# Edits to a minibinder against a NADAR domain-containing protein

The target, a NADAR domain-containing protein from Magnetococcus marinus: MKCVSRFLLLCFANPIPIPLDPTMVALLPPIWYSCFSNFSDHPFELDGKLWFTVEHYFQAAKFADPQQRARIYACPSPMTAALMGKDRSIPIRADWDAIKLDVMRQALNAKFDTHQQIHDFLQATHPYPLLNYTAFDPFWGQDKRGHGQNQLGKLLMERRSRML

The starting 78-residue binder: MEELNEESIKKVAEELVKEFKKNGEAEVELKAGDGTVRLSLERKDGYHFLDAFMPNVDDEDEKLVLKLLTQIFKEKKK

Predicted structure:
């Protein structure tokens, strides 16, 4: 078919401007995240632990050092987990690039296995393409010009298809 | 302002998608408990954007919003 329309699903609870003054951050309402985001508040059990978010699990999995894994596991927000996962003063696993897709797949499966309402929503998006729409992450996302691999969107669509 | 509840979900989804199919864009503002939900659906850059802005909406009412979003996709498939 010659349909050129593609679907981008963005569920933003509260799109609030980022303040320029760091001391004002505590005055803003909480930022809500789409249920497809790795930052969403949908905890799940995996590897014998209860993880706050997919982002906590994904970033902790980068490290063989059990102290760094424990620090990321216990940190209070997925943003902190993401920052700690970028910290190169502690080496990440040499095989990280080879396993990161499987790590993400395991986390997403556990999340959607745990939370029936977001599982049902993911199913309802069939057959629309899902796009992790961002200019800042060419592996996990894709920008408005179509640049990027959209690997997060692909994993979500892979999960969605297992129940068809 | 129409109230979001189990009874209104189907009607709201039907009206939003009907307007979207007609105009390439639609939005609705709903009362959800003490909070407000604004949904917008638009065709832009070859994609369909679904945006939600939900000030003062609690966890229970977020579940209603997710049911509404699910219903919106059901209506789009018709």
């Amino acid at each position: 078919m010659k349909c050129v329309s593609r679907f981008l699903l963005l569920c933003f609870a509260n799109p609030i401007p980022i303040p320029l003054d760091p001391t004002m951050v505590a005055l803003l309402p909480p930022i809500w995240y789409s249920c497809f985001s790795n930052f969403s508040d949908h905890p799940f059990e995996l590897d014998g632990k209860l993880w706050f978010t997919v982002e906590h699990y994904f970033q902790a999995a980068k490290f063989a050092d059990p102290q760094q894994r424990a620090r990321i596991y216990a940190c209070p927000s997925p943003m902190t987990a993401a920052l700690m996962g970028k910290d190169r003063s502690i080496p990440i696993r040499a095989d990280w690039d080879a396993i990161k897709l499987d790590v993400m797949r395991q986390a997403l499966n556990a999340k959607f296995d745990t939370h029936q309402q977001i599982h049902d929503f993911l199913q309802a998006t069939h057959p629309y393409p899902l796009l992790n729409y961002t200019a800042f992450d060419p592996f996990w996302g894709q920008d408005k010009r179509g640049h990027g691999q959209n690997q997060l969107g692909k994993l979500l669509m892979e999960r969605r298809s297992r129940m068809l | 302002m129409e109230e979001l509840n189990e009874e209104s979900i189907k009607k709201v989804a039907e009206e939003l998608v009907k307007e979207f199919k007609k105009n390439g864009e639609a939005e609705v503002e709903l009362k959800a408990g003490d909070g407000t939900v604004r949904l917008s659906l638009e065709r832009k850059d070859g994609y369909h954007f679904l945006d939600a802005f939900m000030p003062n909406v609690d966890d229970e009412d977020e579940k209603l919003v997710l049911k509404l979003l699910t219903q919106i996709f059901k209506e789009k498939k018709k």

In the starting model, the binder's third strand pairs with the target backbone at Arg6 and Leu8. Its second helix lies along the target helix bearing Gln117, Phe121 and Ala124, and reaches Trp32 and Tyr128 in target loops. Every statement about binding here is inferred from computed structures, and nothing has been measured. Edits always refer to binder residues.

## Phe49→Tyr and Asp51→Ile

With Phe49→Tyr and Asp51→Ile, predicted affinity decreases. On the third strand, Phe49 rests against target Leu8, Leu10 and Tyr133, while Asp51 grazes target Leu10 and Phe12. A hydroxyl may be unwelcome among the leucines, but the variant cannot be placed reliably, so the cause is uncertain. The start remains the running best.

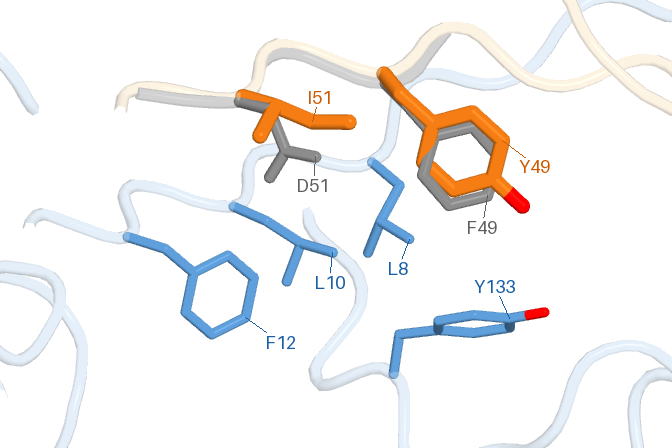
Phe49→Tyr and Asp51→Ile on the earlier pose, with old side chains gray, new ones orange, and target Leu8, Leu10, Phe12 and Tyr133 blue. Here and below, any dashes link polar atoms that lie close in one sampled model; a bond that most other predictions lack is treated as absent in the text.

## Arg43→Glu and His48→Met

The variant carrying Arg43→Glu and His48→Met is predicted to bind better, and both edits are kept. Position 43, on the second strand, has no lasting target contact either way. His48, on the third, touches target Ser5 and forms backbone hydrogen bonds with Arg6 and Leu8, whereas methionine only brushes target Phe7 and Leu8. These contacts do not explain the gain.

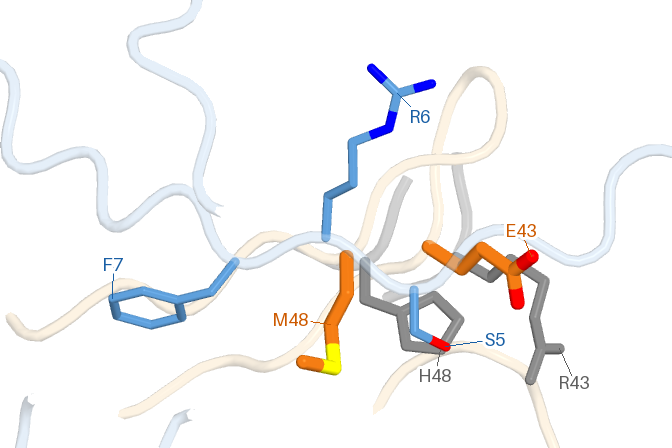
His48→Met and Arg43→Glu, with target Ser5, Arg6 and Phe7.

## Asp45→Ile and Met54→Phe

The loop edits Asp45→Ile and Met54→Phe lower predicted affinity and are dropped. Isoleucine sits more firmly against target Tyr133, but position 54 leaves target Trp32 for Cys3 and Val4. The binder moves: its Thr70 reaches target Ala124, while its Ala52 and Glu62 also lose Trp32. Leaving that large ring may outweigh the new contacts.

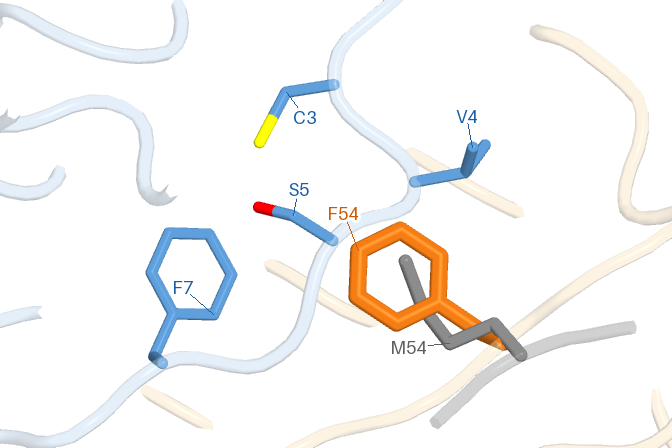
Met54→Phe, with the old binder laid onto the new pose, beside target Cys3, Val4, Ser5 and Phe7.

## Leu66→Tyr

Predicted affinity increases sharply with Leu66→Tyr, which joins the running best. On the second helix, leucine contacts target Gln117 and Ile118. Tyrosine keeps these, adds target Cys35 and Phe121, and hydrogen-bonds to the Cys35 backbone. Its longer, aromatic side chain probably fills the space between target helix and loop. Elsewhere, binder Thr70 meets target Ala124, and binder Lys63 loses its hydrogen bond to Gln117.

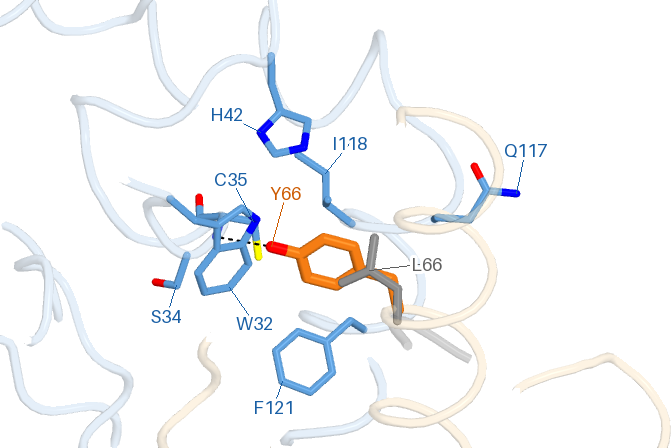
Leu66→Tyr among target Trp32, Cys35, Gln117, Ile118 and Phe121.

## Ala52→Tyr, Tyr66→Phe and Leu69→Tyr

Combining Ala52→Tyr, Tyr66→Phe and Leu69→Tyr gives a variant predicted to bind far worse, and it is discarded. In the running best, Ala52 lies against target Trp32 and Leu69 against target Phe121. Tyrosines could crowd both spots, and Phe66 lacks the hydroxyl that bonds to target Cys35. No dependable pose emerges, and the effects cannot be separated.

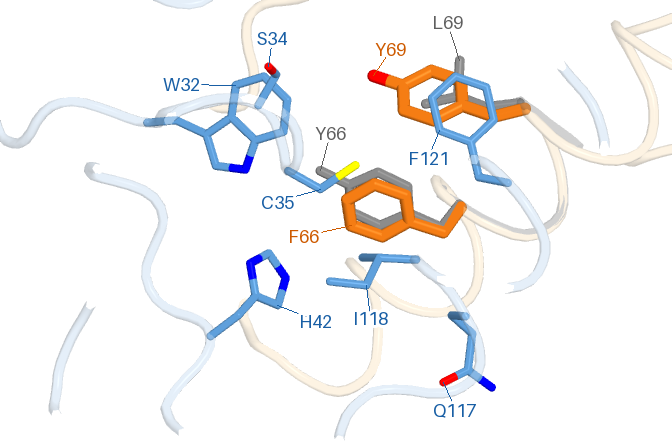
Tyr66→Phe and Leu69→Tyr on the earlier pose, with target Cys35, Gln117, Ile118 and Phe121.

## Asp51→Asn, Ala52→Val and Asp58→Thr

Together, Asp51→Asn, Ala52→Val and Asp58→Thr increase predicted affinity, and all carry forward. Valine keeps the strand's contact with target Trp32 and offers more nonpolar surface. Position 51 loses a faint contact with target Cys11, and loop position 58 has no steady partner before or after. Closer packing or reduced negative charge could be responsible.

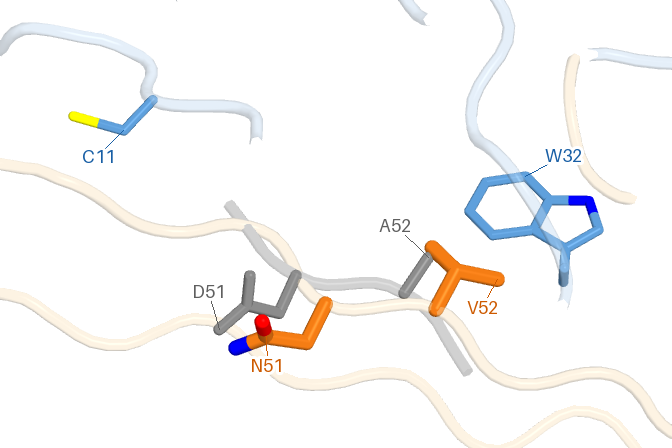
Ala52→Val and Asp51→Asn, with target Cys11 and Trp32.

## Met48→Tyr and Thr70→Val

After Met48→Tyr and Thr70→Val, the design is predicted to bind worse, so the running best stands. Met48 by now leans on target Tyr128. Tyrosine instead contacts target Arg6 and Leu8, with backbone bonds to Phe7 and Leu9. On the helix, Val70 keeps target Ala124 and adds Phe121. The binder shifts, and its Tyr66 loses the bond to target Cys35, so the added contacts may come at the expense of overall fit.

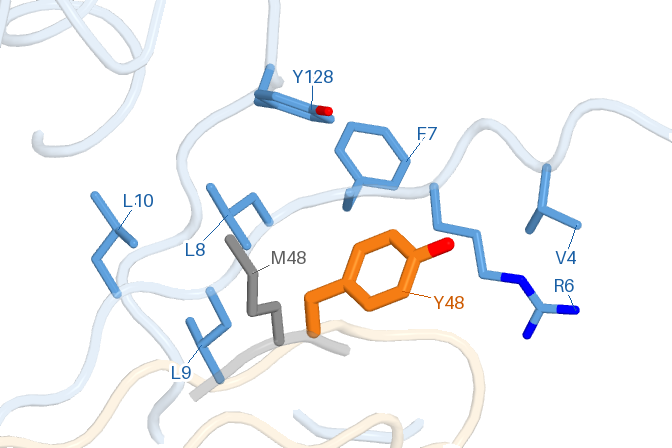
Met48→Tyr beside target Arg6, Phe7, Leu8, Leu9 and Tyr128.

## Met48→Val, Thr70→Val and Lys77→Leu

Predicted affinity decreases with Met48→Val, Thr70→Val and Lys77→Leu, and none is kept. Position 48 trades target Tyr128 for backbone pairing with Leu9, while position 70 stays on target Ala124. Lys77 hydrogen-bonds to the backbone of target Ala124 and His126, which a leucine side chain cannot do. Leu77 turns to target Tyr128, with packing and a backbone bond. In the shifted pose, binder Glu62 and Tyr66 also lose hydrogen bonds, and these losses plausibly add up.

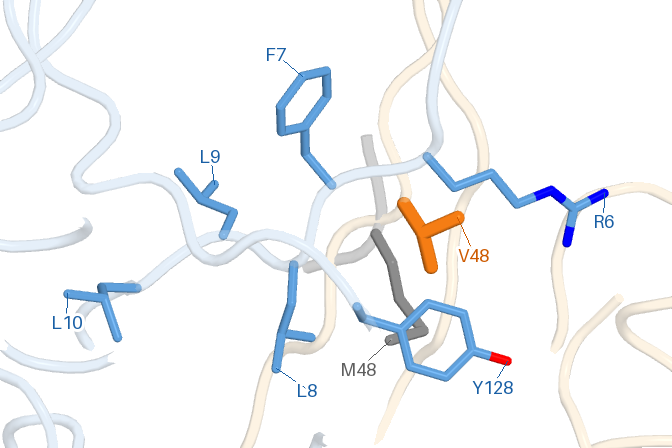
Met48→Val beside target Phe7, Leu8, Leu9 and Tyr128.

## Met48→Phe and Val52→Thr

The pair Met48→Phe and Val52→Thr reduces predicted affinity and is set aside. The binder moves, and Phe48 only skims target Leu9, Leu10 and Cys11, without methionine's contact to Tyr128. Thr52 still meets target Trp32 but is more polar than valine. Either edit could weaken nonpolar packing.

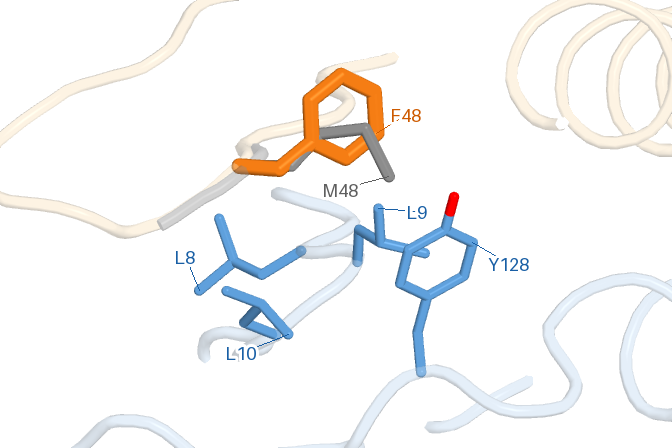
Met48→Phe with target Leu8, Leu9, Leu10 and Tyr128.

## Leu69→Val

On its own, Leu69→Val causes a large decrease in predicted affinity and is rejected. Leucine reaches target Phe121, whereas the valine variant has no trustworthy placement. Valine is shorter and less favorable in helices, so it may fall short of the ring or unsettle the binder's helix.

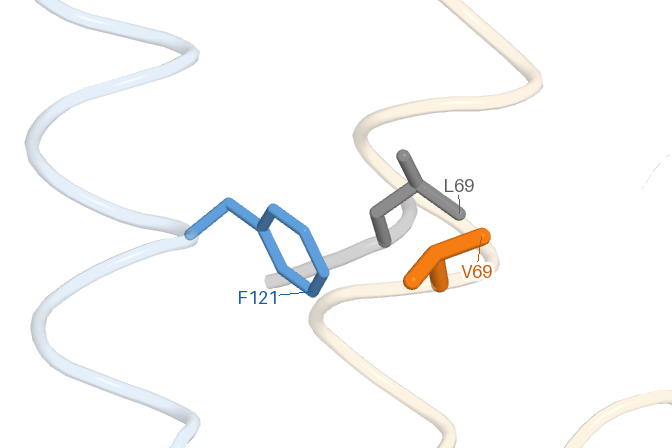
Leu69→Val with target Phe121.

## Phe73→Met

Phe73→Met leaves predicted affinity essentially unchanged, and the running best stays. Either side chain at this helix position contacts target Phe121, Ala124 and Tyr128. The patch seems to accept nonpolar bulk with or without a ring.

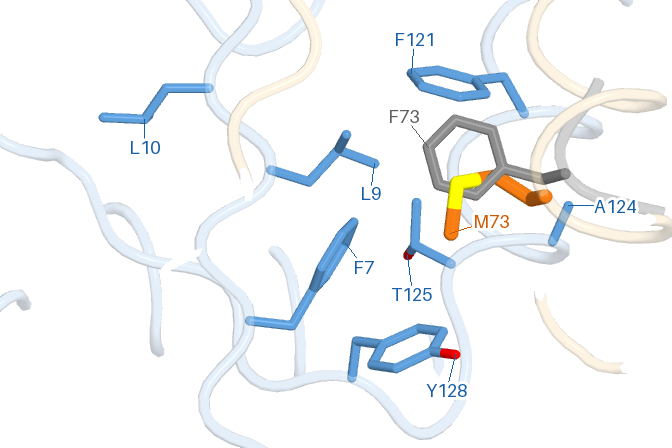
Phe73→Met among target Phe121, Ala124, Thr125 and Tyr128.

## Pro55→Glu and Phe73→Met

With Pro55→Glu and Phe73→Met, predicted binding is about the same, and the variant is not adopted. Loop position 55 makes no persistent contact as either residue. Met73 adds target Leu10 and Thr125 to phenylalanine's partners, without evident benefit.

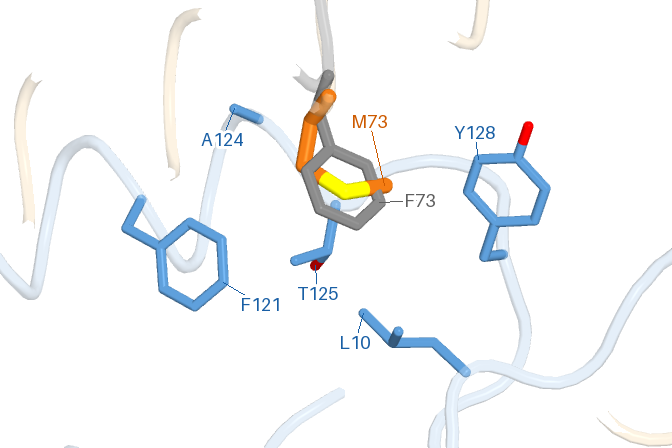
Phe73→Met with target Leu10, Phe121, Ala124, Thr125 and Tyr128.

## Thr70→Val

Predicted affinity holds level with Thr70→Val alone, so threonine stays. Replacing its hydroxyl with a methyl extends contact from target Ala124 to Asp120 and Phe121. The binder shifts, relieving a like-charge approach between its Asp59 and target Asp41. However, binder Lys63 leaves target Gln117, and binder Tyr66 loses its bond to target Cys35. Gains and losses may cancel.

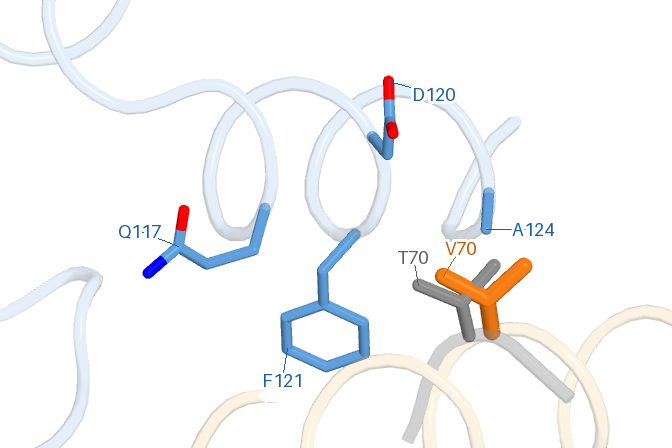
Thr70→Val beside target Gln117, Asp120, Phe121 and Ala124.

## Thr70→Val, Phe73→Met and Lys76→Leu

The variant with Thr70→Val, Phe73→Met and Lys76→Leu is predicted to bind better and becomes the running best. Val70 adds target Asp120 and Phe121, Met73 adds target Leu8 and Thr125, and Leu76 lies against target Tyr128, to which lysine makes a hydrogen bond.

As the pose adjusts, binder Tyr47 gains target Tyr133, binder Phe53 takes over target Trp32 from Val52 and Glu62, and binder Asp59 parts from target Asp41. A continuous nonpolar helix face may explain the gain. Since the first two edits are each neutral alone, it could come from Leu76 or from the combination.

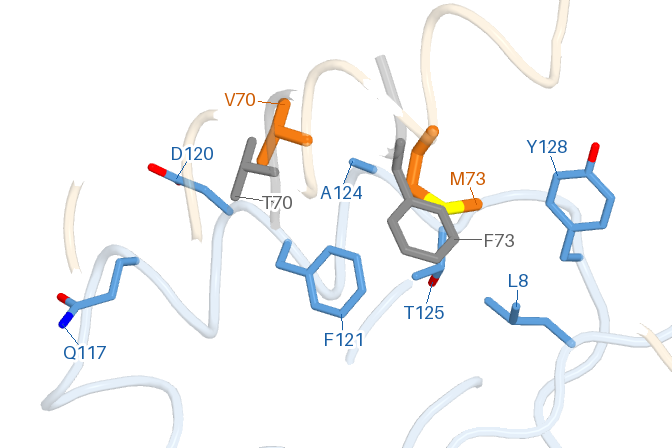
Phe73→Met and Thr70→Val with target Leu8, Asp120, Phe121, Ala124, Thr125 and Tyr128.

## Glu43→Arg and Lys77→Arg

Glu43→Arg and Lys77→Arg make little difference to predicted affinity and are not retained. Arg43 comes just within reach of target Val4 and Phe7. Arg77 preserves lysine's bonds to the backbone of target Ala124 and His126 and also touches Pro127, suggesting that either donor serves. Binder Asp45 gains contacts with target Tyr133 and Lys144, to no apparent advantage.

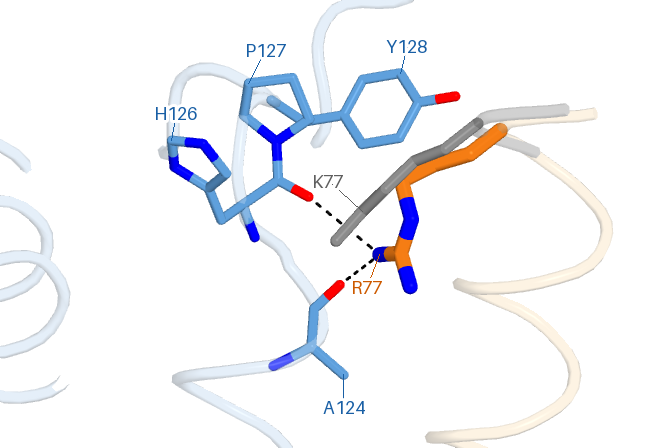
Lys77→Arg beside target Ala124, His126, Pro127 and Tyr128.

## Met48→Trp, Phe49→Tyr and Asn51→Leu

Predicted affinity decreases steeply with Met48→Trp, Phe49→Tyr and Asn51→Leu, and the edits are dropped. Position 48 keeps target Tyr128, but its backbone pairing moves from target Phe7 and Leu9 to Cys11. Position 49 swaps target Tyr133 for Cys11, and position 51 grazes target Leu8 instead of Phe12. Binder Tyr47, Phe53 and Leu76 lose target Tyr133, Trp32 and Tyr128, respectively. The bulkier strand appears to slip out of register.

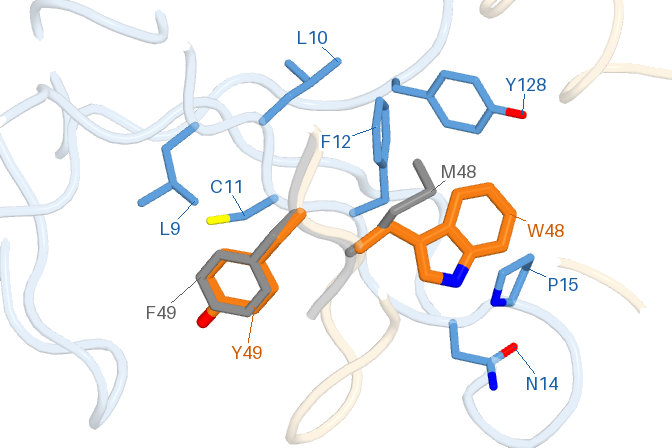
Met48→Trp and Phe49→Tyr, with the old binder laid onto the new pose, beside target Leu9, Cys11, Phe12 and Tyr128.

## The best design and what the predictions favor

The overall best is predicted to bind far better than the start, with a confidently modelled interface. It carries Arg43→Glu, His48→Met, Asp51→Asn, Ala52→Val, Asp58→Thr, Leu66→Tyr, Thr70→Val, Phe73→Met and Lys76→Leu.

Its sequence: MEELNEESIKKVAEELVKEFKKNGEAEVELKAGDGTVRLSLEEKDGYMFLNVFMPNVTDEDEKLVYKLLVQIMKELKK

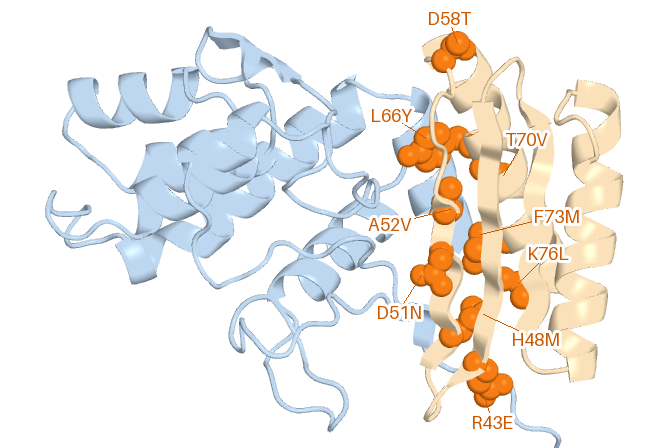
The final complex, with the target pale blue, the binder pale orange and side chains that differ from the start as orange spheres.

The predictions favor a largely nonpolar helix face over target Phe121, Ala124 and Tyr128. Tyrosine at binder position 66 gives the clearest gain, probably through packing, since its hydrogen bond is absent from the final model. Leucine suits position 69, and Val70, Met73 and Leu76 help as a set. At position 77, lysine or arginine can bond to the target backbone.

On the binder's strand, the favored arrangement pairs the Met48 backbone with target Phe7 and Leu9. Aromatic Tyr47 and Phe49 cover target Tyr133, Leu50 meets target Phe121, and Phe53 meets target Trp32.

The predictions argue against valine at 69. They also disfavor every variant that replaces Met48 with an aromatic residue or valine, or Phe49 with tyrosine, although those edits never occur alone. Extra contacts are no guarantee of higher predicted affinity, particularly when the binder gives up existing ones to make them.